# A minibinder against the sulfurtransferase subunit TusB

The binder covers a surface of gammaproteobacterial TusB that has three parts: a hydrophobic helical face, a neighbouring patch of mostly acidic side chains, and the exposed edge of a strand near the C terminus. The binder, 65 residues long, lays its first helix across the face and the patch, and pairs a strand with the edge.

Target sequence: MAVLHILSNPDAAASCLASMADGDALLILGDGAFALANLVPPERSGVIAQDALDRGIALSEGVDRLSYANFVEWVVAYRSSVSWT

Starting binder sequence: NPEEEIEKRARNPGELRSILLERLEIMRELYEEARRKGLKLPMIIVRNDDEIIIRLGNIIFRIKL

All structures here are computed, and every effect on binding is a prediction rather than a measurement. Each mutant is made from the best design so far and compared with it.

## The acidic patch and the strand edge

In the Y31E mutant, predicted recognition of the target is poorer. Binder Tyr31 rests against target Gly30 and hydrogen-bonds to the backbone of target Asp31, whereas glutamate finds no lasting partner. Binder Glu32 also loses its salt bridge to target Arg55. A negative charge probably sits badly beside the acidic patch, and the mutation is dropped.

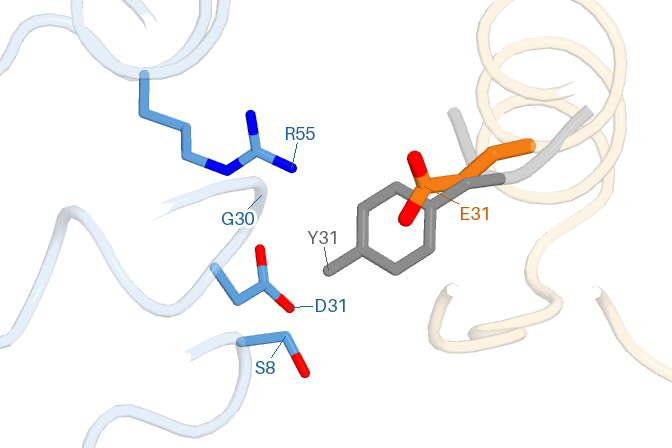
Y31E near target Gly30, Asp31 and Arg55, with the old side chain gray, the new one orange and target residues blue. Dashes in these pictures mark polar contacts in a single prediction; the text counts only contacts that most of the models share.

Under R47L+D49N, predicted affinity goes down sharply. Binder Arg47 hydrogen-bonds to the target backbone at Val75, Val76, Tyr78 and Ser81, while binder Asp49 forms a salt bridge with target Arg79. The mutant cannot be placed reliably on TusB and is set aside. Leucine has no side-chain donors and asparagine has no charge, so either change could be responsible.

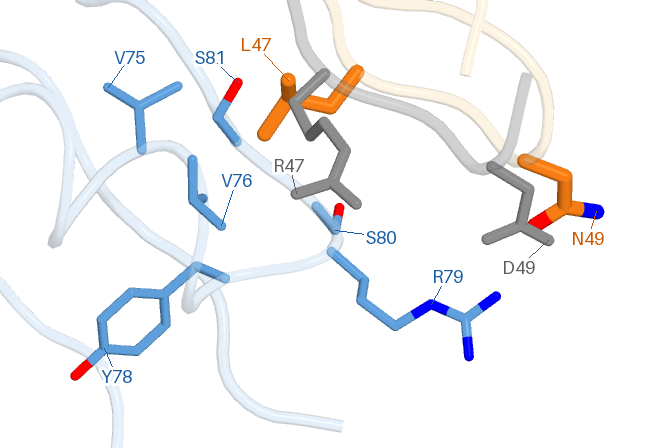
R47L+D49N laid onto the earlier design's pose, beside target Val75, Val76, Tyr78, Arg79 and Ser81.

For Y31R+I59V, the computed binding call is an improvement on the best design so far. Binder Arg31 gives up the tyrosine's hydrogen bond and only grazes target Leu29, Gly30, Asp51 and Tyr68, while binder Arg28 gains contact with target Gln50. Binder position 59 has no stable target contact either way. A positive charge may suit the acidic surroundings, but the two mutations cannot be told apart. Both are carried forward.

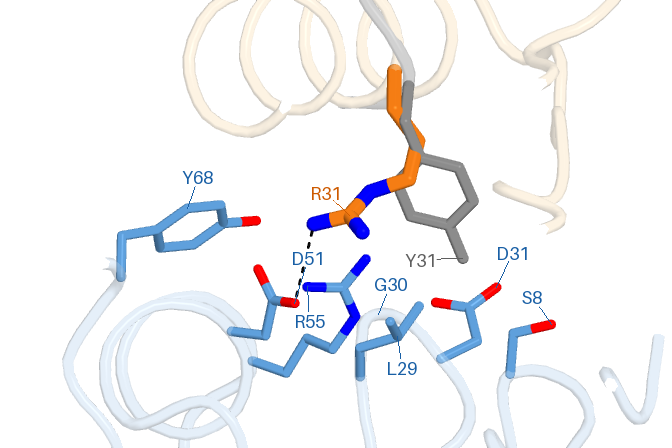
Y31R among target Leu29, Gly30, Asp31, Asp51 and Tyr68.

The complex bearing I45R+I52E is predicted to be much looser. Binder Ile45 lies against target Ile6, Phe71 and Val75, with its backbone paired to target Ser81 and Ser83, and binder Ile52 also meets Val75. The mutant has no trustworthy bound arrangement, plausibly because burying charges on this nonpolar surface is costly. Both isoleucines stay.

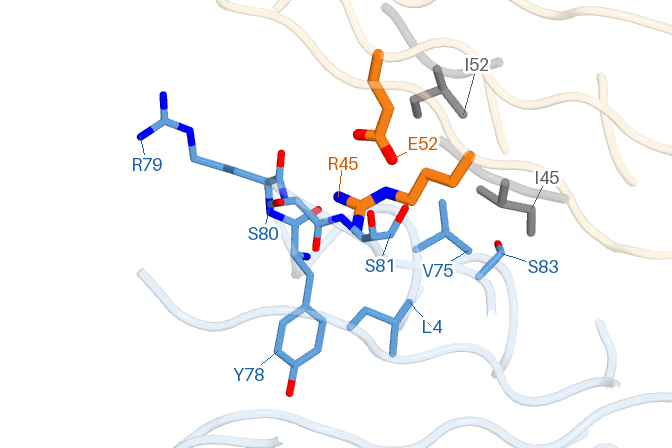
I45R+I52E overlaid on the earlier design's pose, with target Val75, Ser81 and Ser83.

Predicted affinity following K40L turns out lower. In the best design so far, Lys40 reaches from a binder loop to form a salt bridge with target Asp31. Leucine makes no persistent contact, so the missing charge pair is the likely cause. Lysine is kept.

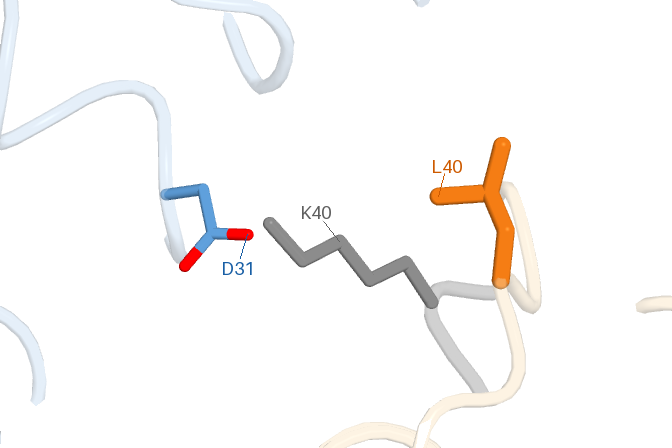
K40L beside target Asp31.

I44V, within the binder's pairing strand, is predicted to favor binding. Both isoleucine and valine lean on target Ser83, so the contacts do not explain the gain. Valine keeps the beta branching that suits a strand and may simply fit better with one carbon fewer. It joins the best design so far.

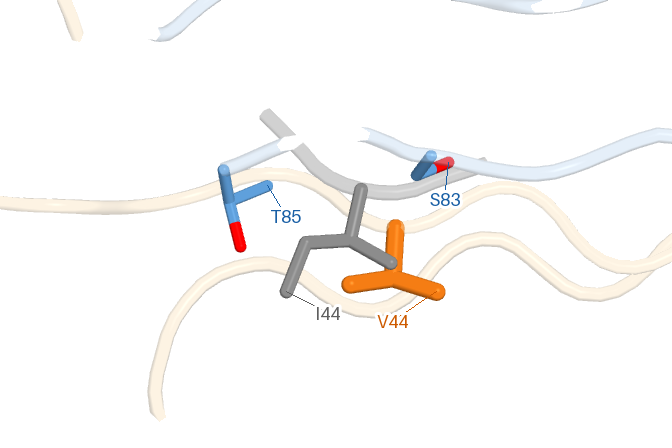
I44V next to target Ser83 and Thr85.

## The helical face and its charged border

In the L21I+R28Q mutant, modelled recognition of the target is far poorer. Binder Leu21 covers target Tyr68 and Val72. Binder Arg28 lies along target Gln50 and Tyr68 and forms salt bridges with target Asp51 and Asp54. No dependable complex emerges for the mutant, which is discarded. Neutral glutamine cannot replace those bridges, although isoleucine's different shape may also disturb the helix.

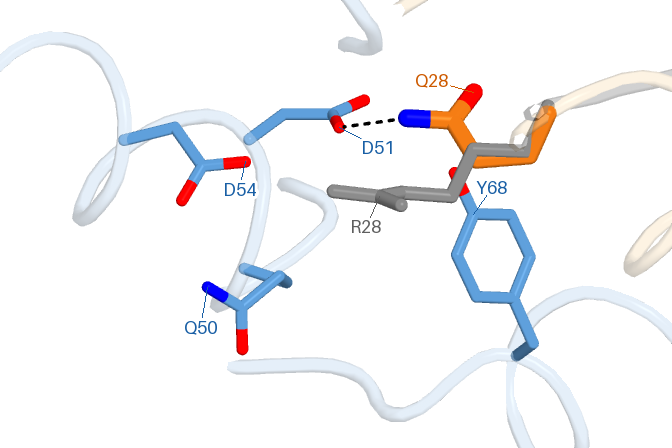
R28Q with target Gln50, Asp51, Asp54 and Tyr68.

Under L16V+R35Y, expected affinity falls steeply. Binder Leu16 sits against target Val76, which valine scarcely reaches, and tyrosine loses the salt bridge from binder Arg35 to target Asp31. Target Asp51 also switches partners, from binder Arg28 to binder Arg31. Both ends of the helix appear to loosen, though the share of each is unknown. Neither mutation is kept.

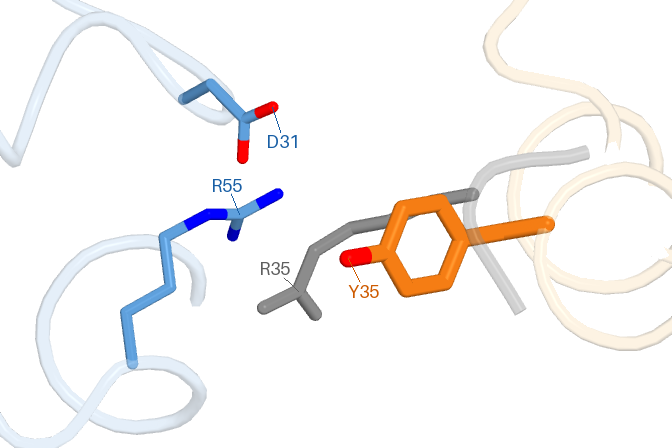
R35Y near target Asp31 and Arg55.

For L24V+D49E, the prediction is greatly weakened binding. The mutated residues keep their partners: target Tyr68 and Phe71 for binder position 24, and target Arg79 for position 49. Elsewhere, binder Arg28 loses its bridges to target Asp51 and Asp54, while binder Arg31 picks up Asp51. This suggests a shift in how the helix sits, which cannot be assigned to one mutation. The pair is dropped.

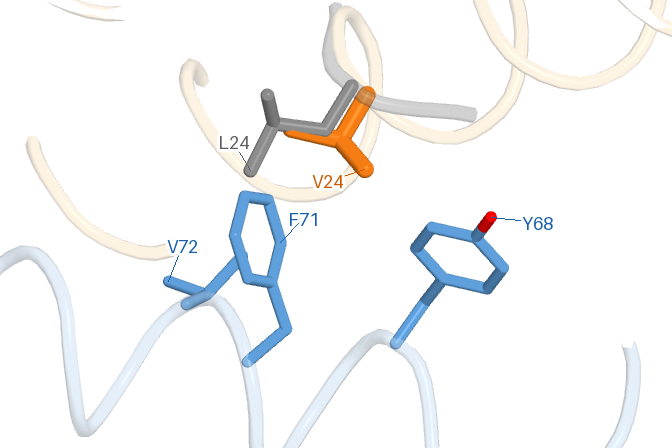
L24V facing target Tyr68, Phe71 and Val72.

The complex bearing L20Q+R28Q is expected to be far looser than with the best design so far. Binder Leu20 normally contacts target Val72, and binder Arg28 pairs with the acidic patch. The mutant's position on TusB is uncertain, and it is not retained. A polar group on the hydrophobic face and the loss of a positive charge are both plausible causes.

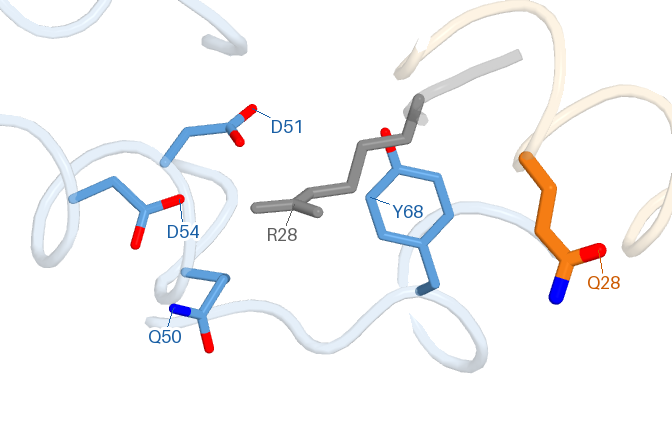
R28Q laid onto the earlier design's pose, near target Gln50, Asp51, Asp54 and Tyr68.

Computed affinity following L16G turns out much lower. Glycine has no side chain to replace binder Leu16 against target Val76, and although binder Arg17 now touches that valine, it does not make up the loss. This single mutation shows that position 16 matters in its own right, probably through both packing and helix stability. Leucine stays.

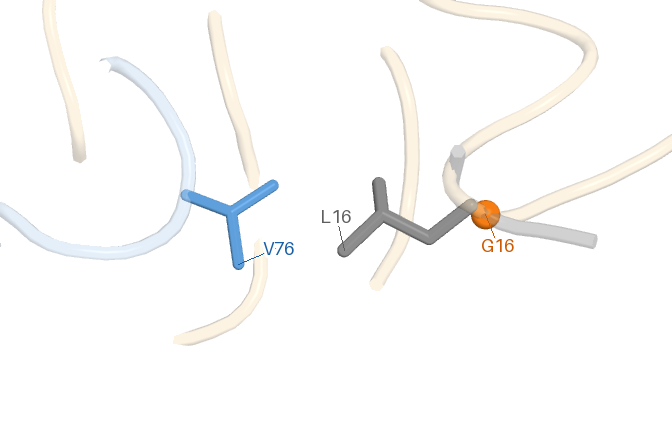
L16G opposite target Val76.

R17H+R31K, within the binding helix, is predicted to strongly disfavor binding. Binder Arg17 lies over target Val72 and forms a salt bridge with target Glu73, and by this stage binder Arg31 hydrogen-bonds to target Tyr68. The mutant yields no reliable binding geometry and is set aside. Histidine is shorter and mostly neutral, while lysine keeps the charge but lacks arginine's broad hydrogen-bonding group, so either could contribute.

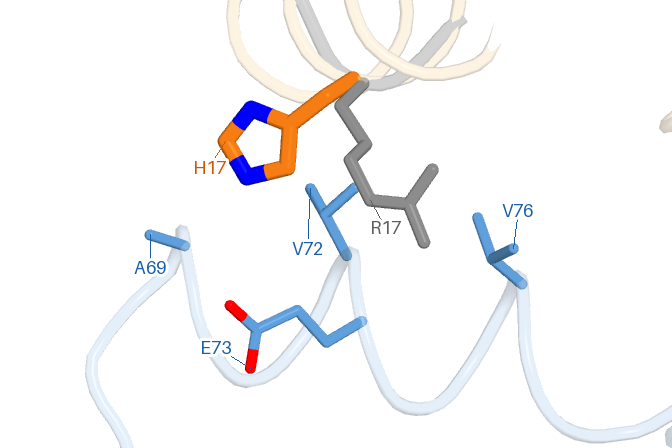
R17H near target Ala69, Val72, Glu73 and Val76.

## The binder's loops and the helix and strand contacts

In the N1Q+D50N mutant, predicted recognition of the target is better. Neither binder loop position holds a lasting contact with TusB before or after, so the contacts offer no explanation. Removing a negative charge might help at a distance or alter a loop's shape, but neither mutation is tested alone. Both are carried forward.

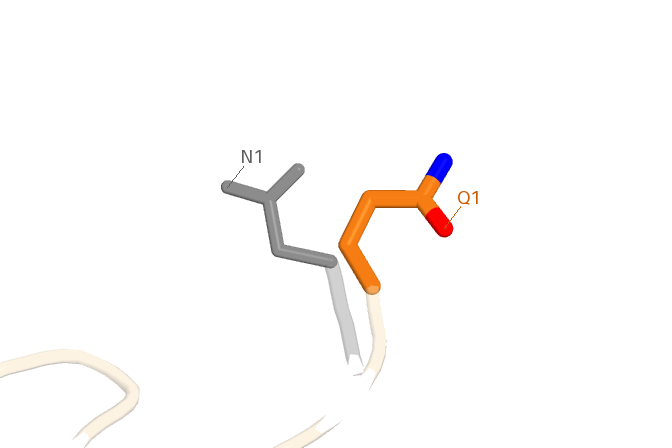
N1Q, with no target residue close enough to be drawn.

Under L21F+V46I, modelled affinity goes down. Binder Phe21 keeps the leucine's contacts with target Tyr68 and Val72 and adds target Ala69, while binder position 46 only brushes target Ser81 in either form. Binder Arg47 also comes close to the like charge of target Arg79. That repulsion or the added bulk may outweigh the wider contact, and the pair is dropped.

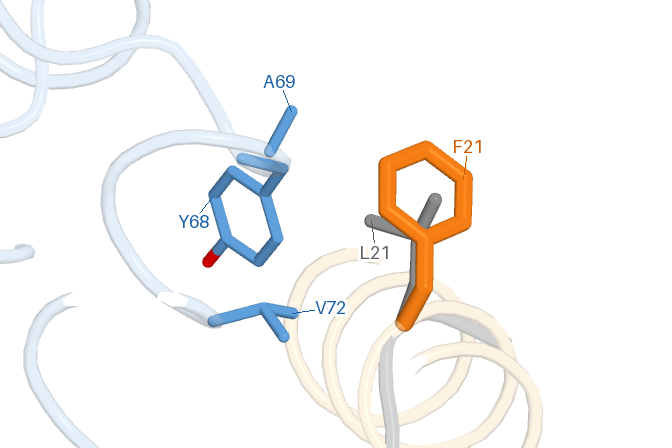
L21F against target Tyr68, Ala69 and Val72.

For E32H+D49E, binding is predicted to be much weaker than for the best design so far. Binder Glu32 forms a salt bridge with target Arg55 despite lying near target Asp51 and Asp54, and binder Asp49 pairs with target Arg79. The mutant cannot be positioned with any certainty and is discarded. Histidine should ease the repulsion but sacrifice the bridge, and the longer glutamate may fit the loop poorly.

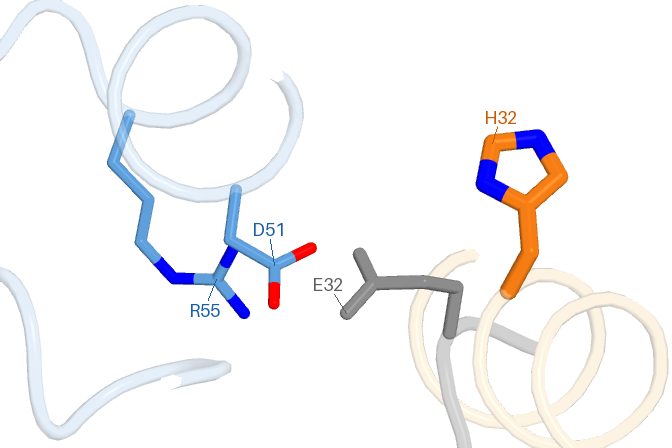
E32H beside target Asp51 and Arg55.

The complex bearing V44L is predicted to be looser. Leucine touches target Ser83 just as valine does, so the contacts again leave the difference unexplained. Since valine outperforms both isoleucine and leucine as single changes, a compact side chain seems to suit this strand position. Binder Val44 stays.

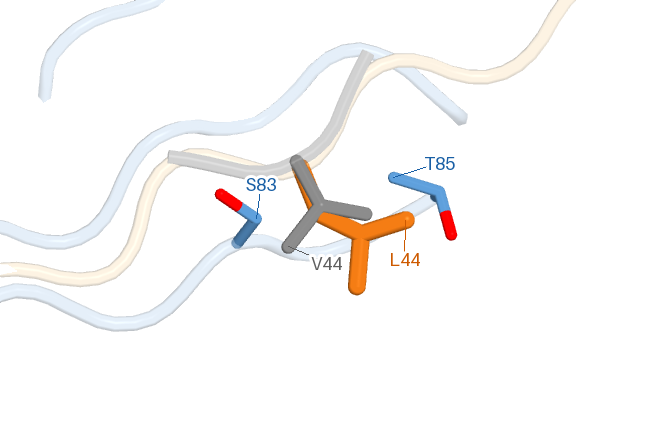
V44L alongside target Ser83 and Thr85.

Predicted affinity following L21A+R47G turns out far lower. Binder Leu21 rests on target Tyr68 and Val72, while binder Arg47 now lies along target Arg79 and Ser80 and hydrogen-bonds to the backbone of target Val76 and to Ser81. The mutant has no credible placement and is not kept. Trimming both side chains presumably weakens the helix and strand contacts together, and glycine may also make the strand more flexible.

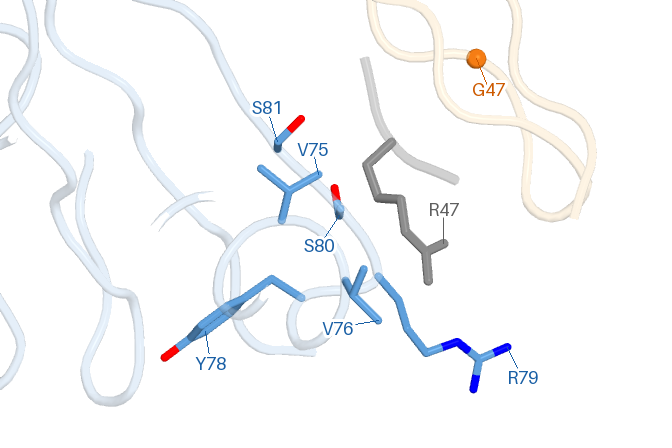
R47G overlaid on the earlier design's pose, with target Val76, Arg79, Ser80 and Ser81.

## The whole interface

The best design overall carries N1Q+Y31R+I44V+D50N+I59V. It is predicted to bind far better than the starting design, and its interface is modelled with confidence.

Final binder sequence: QPEEEIEKRARNPGELRSILLERLEIMRELREEARRKGLKLPMVIVRNDNEIIIRLGNVIFRIKL

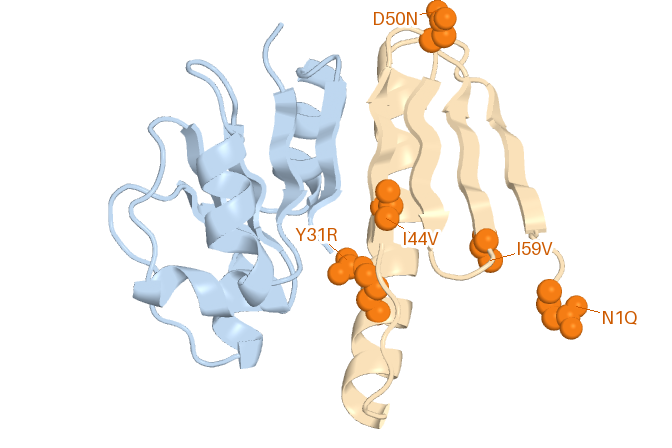
The final complex, with the target pale blue, the binder pale orange and the side chains that differ from the start as orange spheres.

On the hydrophobic face, the predictions favor leucines at binder positions 16, 20, 21 and 24, covering target Tyr68, Phe71, Val72 and Val76. Only Leu16 is tested alone, so the case for the others rests on paired mutations.

Around that face, they favor complementary charges: binder Arg17 for target Glu73, binder Arg28 for target Asp51 and Asp54, binder Arg35 for target Asp31, and binder Glu32 for target Arg55. The best design has arginine at position 31, where glutamate is disfavored. Lysine is preferred to leucine at position 40, although its salt bridge is not a steady feature of the final model.

At the strand edge, the favored design pairs its backbone with target Ser81 and Ser83. Binder Met43, Ile45 and Ile52 supply nonpolar contacts, Val44 stays compact, Arg47 reaches the target backbone, and Asp49 meets target Arg79.

The predictions argue against shrinking the helix leucines, placing polar or charged groups on the nonpolar surface, and removing salt bridges. They also caution against adding bulk just to gain contact, since larger side chains can keep or extend their contacts in mutants that are predicted to bind less well.